Substitutions in a minibinder against thioredoxin

Target, thioredoxin: MADSVKEFTDANWKSEVLDSTTPVIVDFWAPWCGPCRMLAPTIEKLAAEFGDKVKVGKLNTDENTDTPGGLRISAIPTVLVFHGGKEVDRLVGVNPLNKFKDALEKLGVEA

Starting binder: GPDEDATSIFEVTVYRRDRGNDEEEPIEFYFRRRRGEDDIDELIEEAESLFDDDVEVEVERIR

A model of the two together, with the target as the first chain:
């Protein structure tokens, strides 16, 4: 069973992200955001390469306002890395795949 | 509530200097601000605050 990019929401944030037993990559995006679309293939590739070692998903900031507000997301796309229920890294803007792999490597996770 | 859709969208491009090499790929993202707020210097300052490195920032209103 291949994990794909998951959908995170205000409603499932605790169970899917904060309570996750693996690191979590979260892509904060919006439909009107061109750079967000440019980043999407990279996030998909990240999910495919890491499989079950990392939970990868995206959160639509137009449809979910509580979580981005609480995390002070001011720019999109922004990718957050969570581990053990806490934000451990924050990557603003369109970044290449290697930057996300480097962030996971700091946590001891390799594809 | 009072959260109206009267907003401006700004495209932000950040040019970074990596230690030990030249970086060719700028970082692109959007800010959303209330319409009529166009203090570009404040937007530049906010963008600069999002990065650890010394950066050069370009901001353009696109909507």
């Amino acid at each position: 069973m291949a994990d794909s990019v998951k959908e995170f929401t205000d409603a499932n944030w605790k169970s899917e992200v904060l309570d996750s037993t693996t690191p979590v990559i979260v892509d904060f995006w919006a439909p009107w955001c061109g750079p967000c679309r440019m980043l999407a293939p990279t996030i998909e590739k990240l999910a495919a390469e890491f499989g079950d070692k990392v939970k990868v998903g995206k959160l639509n900031t137009d449809e979910n306002t509580d979580t981005p507000g609480g995390l002070r997301i001011s720019a999109i796309p922004t990718v957050l890395v969570f581990h053990g229920g806490k934000e451990v890294d924050r990557l603003v803007g369109v970044n290449p795949l290697n930057k996300f792999k480097d962030a996971l490597e700091k946590l001891g996770v390799e594809a | 509530g009072p959260d109206e859709d009267a907003t401006s969208i700004f495209e932000v491009t950040v040019y970074r200097r990596d230690r030990g090499n030249d970086e060719e790929e700028p970082i692109e993202f959007y800010f959303r601000r209330r319409r009529g707020e166009d203090d570009i210097d404040e937007l530049i300052e906010e963008a600069e605050s999002l990065f650890d490195d010394d950066v050069e920032v370009e901001v353009e209103r696109i909507r």

All structures and binding effects described here were computed, and confirming them would take experiments.

Mutant 1. L50A shortened a leucine in the binder's helix that rested against target V92. Predicted affinity decreased sharply from that of the starting design, and no reliable complex could be modelled. Alanine was probably too small to cover this hydrophobic spot.

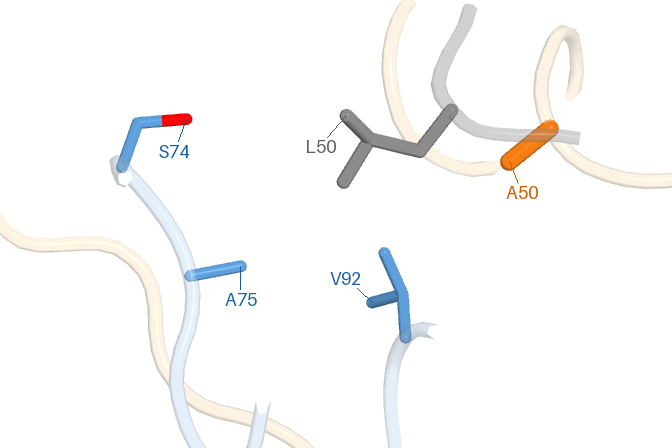
L50A beside target S74, A75 and V92, with the old side chain in gray, the new one in orange and target residues in blue. Each close-up shows one of several predicted models, with close polar atoms joined by dashes; only those that persist from model to model count as bonds in the text.

Mutant 2. L50F replaced the same leucine, next to target V92, with an aromatic residue. Predicted affinity increased, and this mutant became the current lead. F50 touched target A75 as well as V92, while binder F51 lost most of its contact with V92. The larger ring seemed to cover the nonpolar patch more fully.

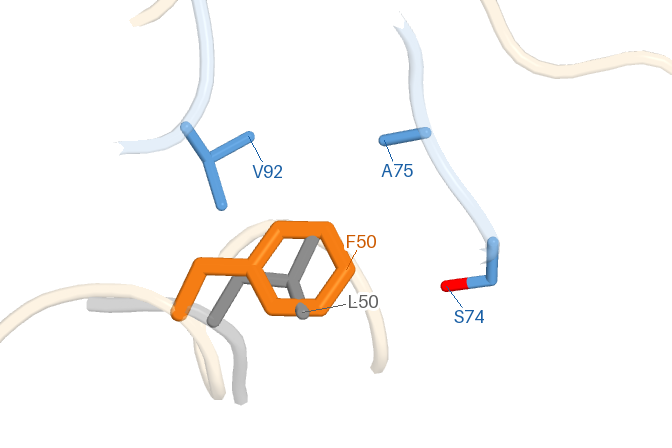
L50F with target S74, A75 and V92.

Mutant 3. I9G removed a side chain in the binder's first strand that lay against target W32, and D18F changed a loop residue with no lasting target contact. The pair caused a large decrease in predicted affinity relative to the current lead. Neither new residue engaged the target. Binder R32 left W32 and formed hydrogen bonds with target T61 and the backbone of target S74, while binder F31 lost its contact with S74. Uncovering W32 was a plausible cause, although the substitutions were not tested separately.

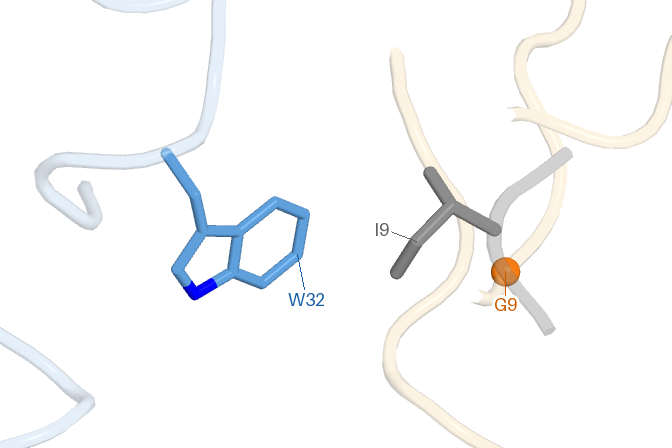
I9G with target W32.

Mutant 4. F29H altered a phenylalanine in the binder's second strand that contacted target A75, V92 and G93. Predicted affinity fell steeply, and the binder could not be placed with confidence. The smaller, more polar ring probably suited this nonpolar surface poorly.

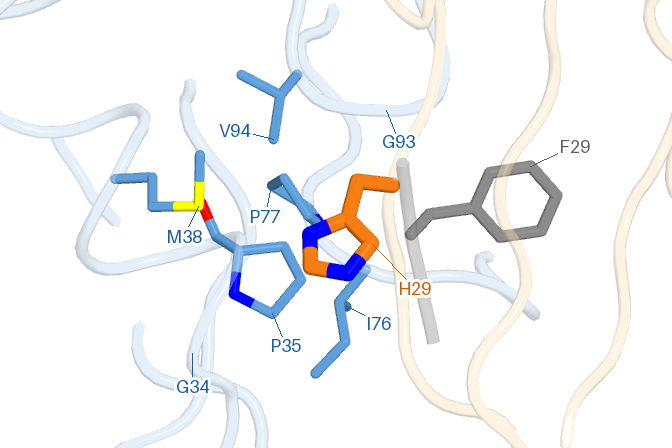
F29H overlaid on the earlier design's pose, with target residues including P35, I76, P77 and G93.

Mutant 5. F51L changed a binder loop residue that only grazed target V92. A large decrease in predicted affinity followed, with no dependable binding mode. So slight a contact did not explain the loss; the ring may have supported the binder's own fold.

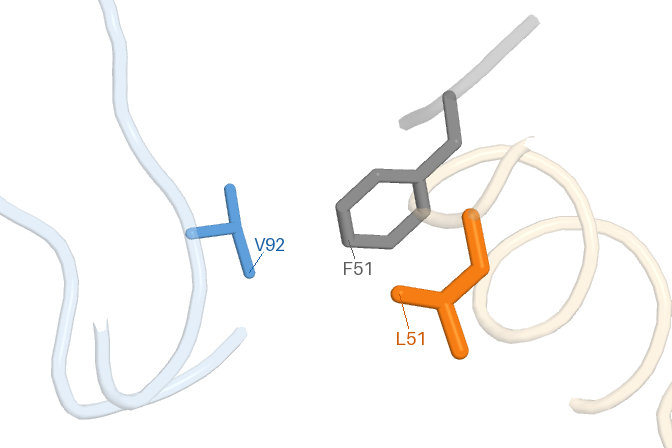
F51L with target V92.

Mutant 6. F50V and F51Y together changed the ring covering target A75 and V92 and its neighbor at the edge of V92. Predicted affinity decreased greatly, and the complex became uncertain. A short side chain at position 50 may have been costly, as with alanine, but the added hydroxyl at 51 could also have contributed.

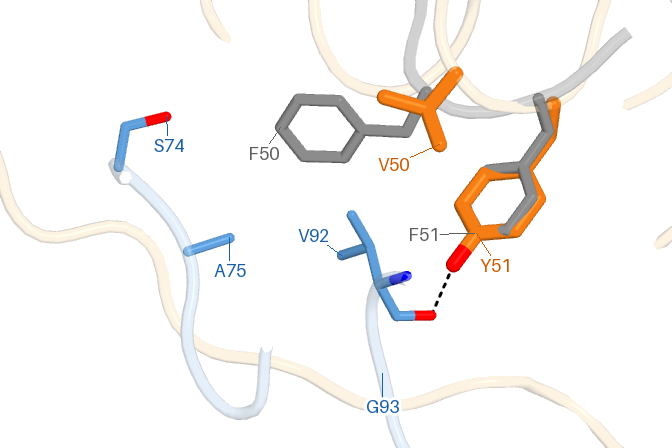
F50V and F51Y with target S74, A75, V92 and G93.

Mutant 7. F29G removed the ring that lay across target A75, V92 and G93. Predicted affinity dropped far below that of the current lead, and no convincing complex emerged. Glycine offered no side chain to bury and may also have loosened the strand.

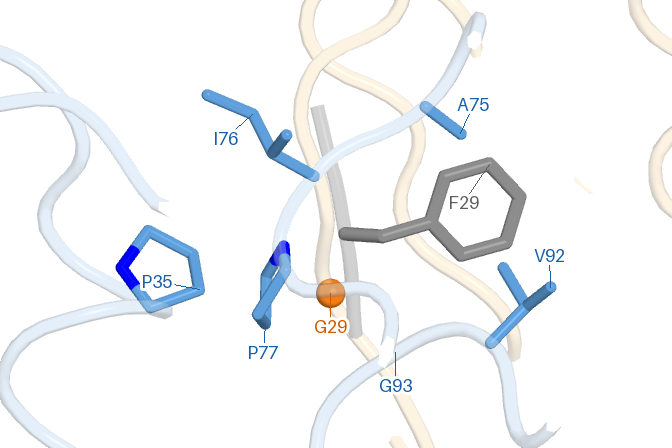
F29G with target residues including A75, V92 and G93.

Mutant 8. F29K put a flexible, charged side chain in place of the same ring on target A75, V92 and G93. The decrease in predicted affinity was large, and the binder's position was unresolved. Burying a charge against this uncharged surface was probably unfavorable.

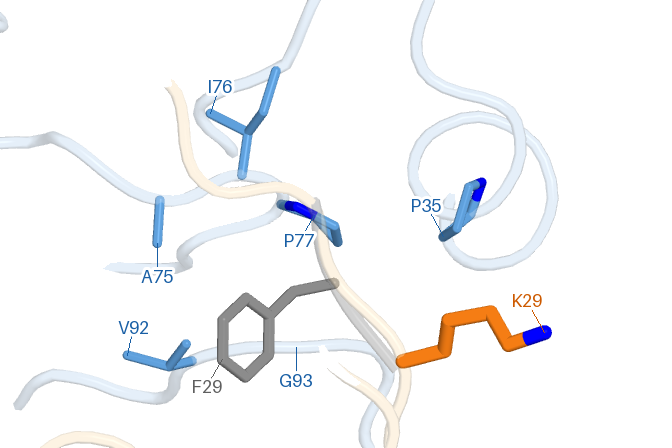
F29K with target residues including A75, V92 and G93.

Mutant 9. D5G removed an acidic side chain from a binder loop position that made no persistent target contact. Predicted affinity was essentially unchanged, and the substitution was not kept. G5 also stayed clear of the target, which likely explained the tolerance.

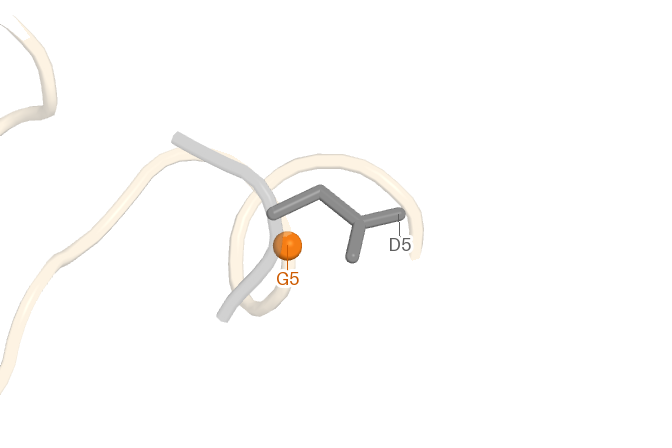
D5G, with no target residue near enough to be drawn.

Mutant 10. F29L exchanged the ring on target A75, V92 and G93 for a smaller aliphatic group. Predicted affinity decreased. L29 still reached A75 and V92, but neither it nor binder I27 touched G93. The backbone hydrogen bond between binder E28 and target V94 disappeared, and binder R16 no longer sat near the like-charged target K99. Leucine apparently preserved docking without holding this stretch of strand in place.

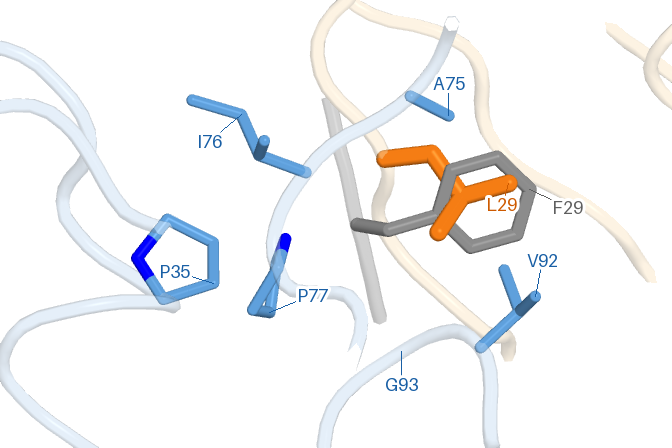
F29L with target residues including A75, V92 and G93.

Mutant 11. I9D introduced a carboxylate where isoleucine had leaned on target W32. This lowered predicted affinity sharply and left no trustworthy model of the complex. Aspartate was probably a poor partner for the largely nonpolar indole, and it also tends to disfavor strands.

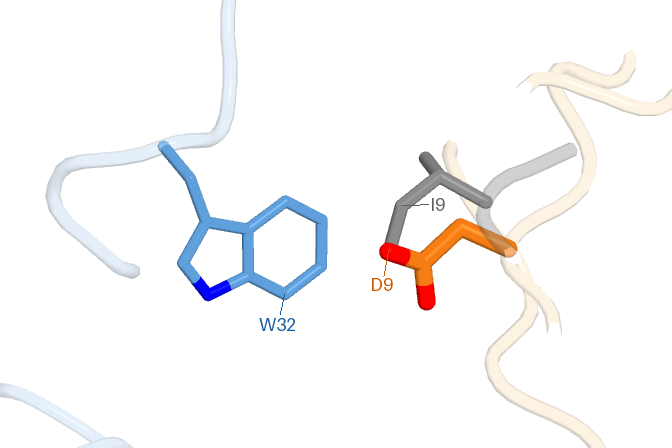
I9D with target W32.

Mutant 12. I9F placed an aromatic ring at the same contact with target W32. Predicted affinity went down, although F9 still touched W32. The contacts gave no clear reason; the compact, beta-branched isoleucine may have fitted the space and the strand better.

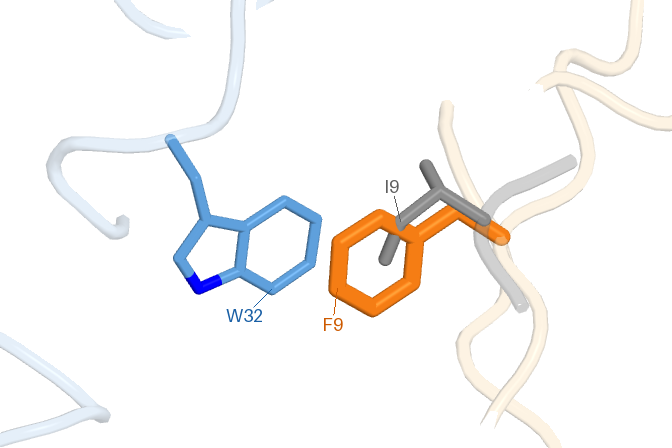
I9F with target W32.

Mutant 13. F31L trimmed a residue of the binder's second strand that contacted target S74 and A75. Predicted affinity stayed about level, and the current lead was retained. L31 touched only A75, suggesting that the ring's contact with S74 contributed little.

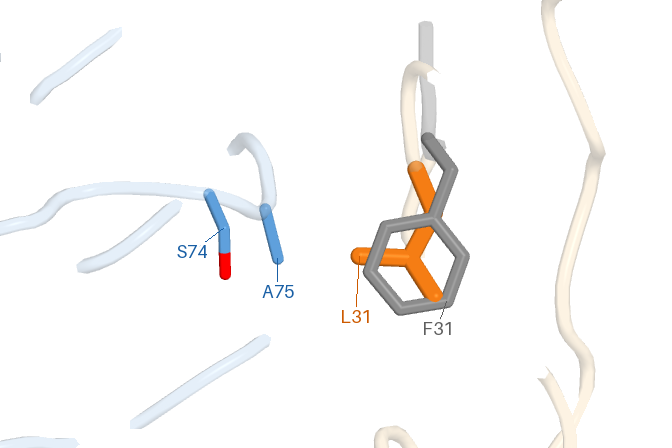
F31L with target S74 and A75.

Mutant 14. F51H put a polar ring in place of the phenylalanine that brushed target V92. The result was a decrease in predicted affinity. H51 made no stable target contact. As with leucine, the cost may have reflected disturbed packing within the binder more than the loss of a marginal contact.

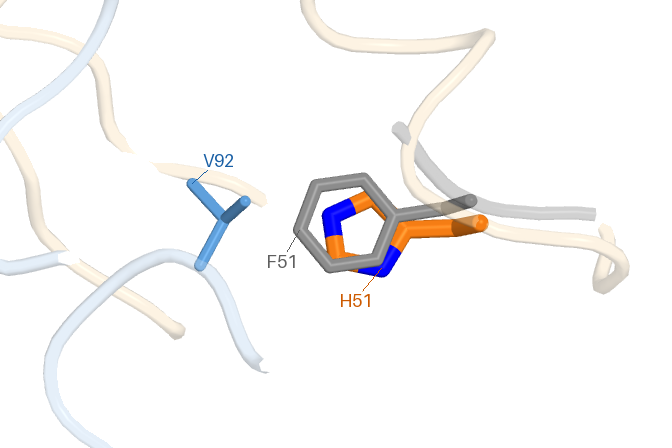
F51H with target V92.

Mutant 15. Y30K replaced a tyrosine in the binder's second strand that nestled against target W32, C33 and P35 and shared a backbone hydrogen bond with target I76. Predicted affinity decreased steeply, and no reliable docking remained. Lysine lacked the flat face that probably suited the tryptophan and proline rings.

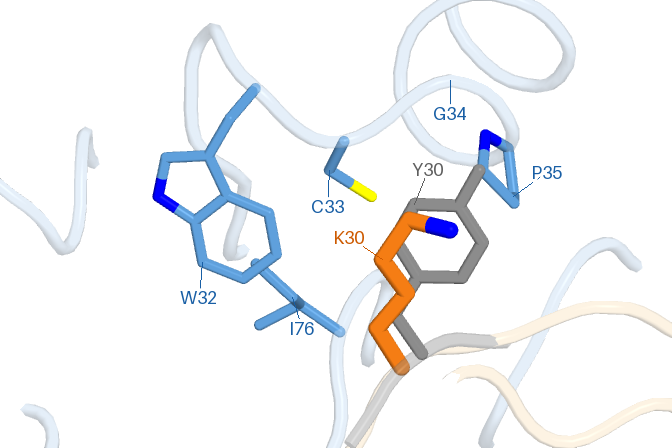
Y30K with target W32, C33, G34, P35 and I76.

Mutant 16. Y30F removed only the hydroxyl from the tyrosine beside target W32, C33 and P35. Predicted affinity again showed a large decrease, and the bound arrangement was uncertain. A polar group on the ring appeared to matter, although the tyrosine's contacts included no side-chain hydrogen bond with the target to explain this.

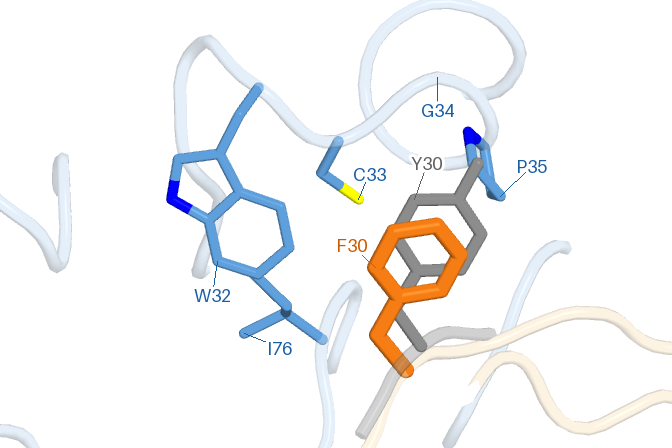
Y30F with target W32, C33, G34, P35 and I76.

Mutant 17. D22I changed a binder loop residue without sustained target contact, and E28V changed a second-strand residue that touched target P35 and hydrogen-bonded backbone to backbone with target V94. Predicted affinity increased, and the double mutant became the current lead. V28 kept the same contacts, and I22 remained off the interface. Valine may have stabilized the strand and matched the nonpolar proline better, but neither substitution could be credited alone.

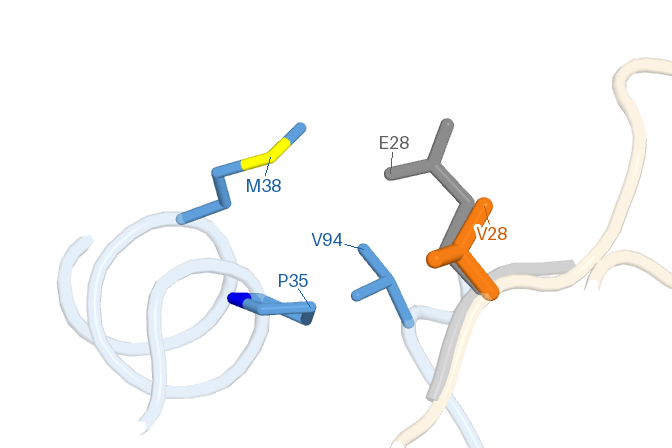
E28V with target P35, M38 and V94.

Mutant 18. F29W enlarged the ring lying on target A75, V92 and G93. Compared with the current lead, predicted affinity fell sharply, and no well-defined complex was obtained. The indole was probably too bulky for a site that had also disfavored smaller and more polar residues.

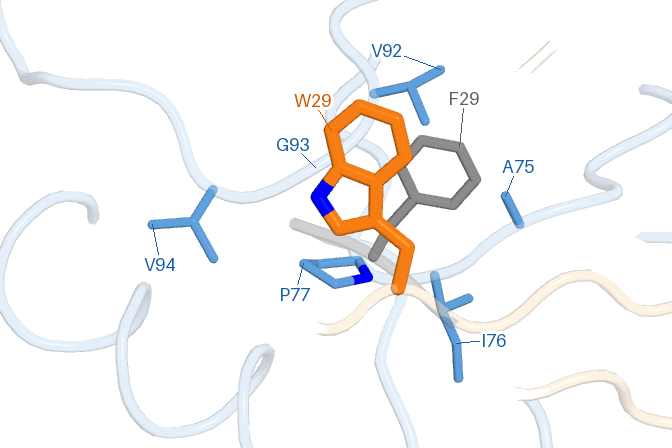
F29W with target residues including A75, V92 and G93.

Mutant 19. Y30H placed an imidazole where tyrosine had contacted target W32, C33 and P35 and paired with the backbone of target I76. Predicted affinity rose, making this mutant the current lead. H30 retained W32, P35 and the backbone hydrogen bond but no longer touched C33. Histidine, like tyrosine and unlike lysine or phenylalanine, combined a flat ring with polarity, which may have suited the site. The contacts did not show why it surpassed tyrosine.

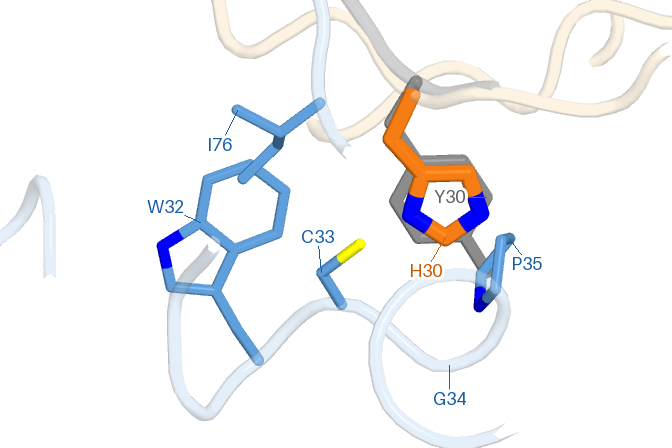
Y30H with target W32, C33, G34, P35 and I76.

The best design overall carried D22I, E28V, Y30H and L50F. Its predicted affinity was far higher than that of the starting binder, and its interface was modelled with confidence.

Final binder: GPDEDATSIFEVTVYRRDRGNIEEEPIVFHFRRRRGEDDIDELIEEAESFFDDDVEVEVERIR

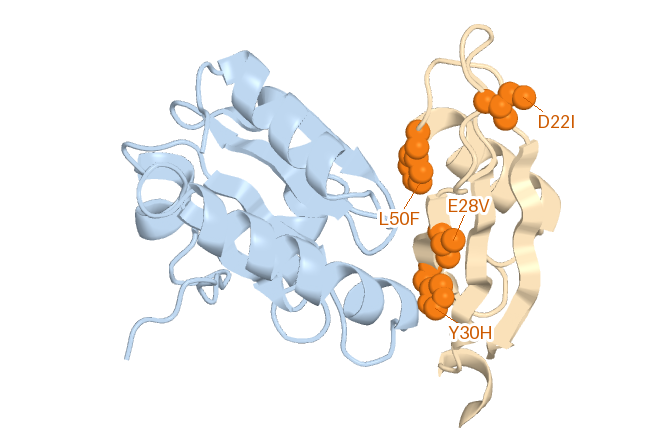
The whole final complex, with the target in pale blue, the binder in pale orange and side chains that differ from the start as orange spheres.

Taken together, the predictions favored a binder strand whose positions 28 and 30 formed backbone hydrogen bonds with target V94 and I76. Along that strand, they preferred phenylalanine at 29 over target A75, V92 and G93, and a polar aromatic at 30, best of all histidine, against target W32 and P35. Valine at 28, beside target P35, was favored in combination with isoleucine at 22, while position 31 accepted phenylalanine or leucine. Outside the strand, they favored isoleucine at 9 against target W32, a large hydrophobic ring at 50 over target A75 and V92, and phenylalanine at 51. The final model also held a salt bridge from binder R32 to target D62 and a hydrogen bond from binder E46 to target S74, neither probed by substitution. The changes to avoid, by these predictions, were a charge at 9, 29 or 30, a smaller or bulkier residue at 29, a nonpolar ring at 9 or 30, a short side chain at 50, and replacement of F51.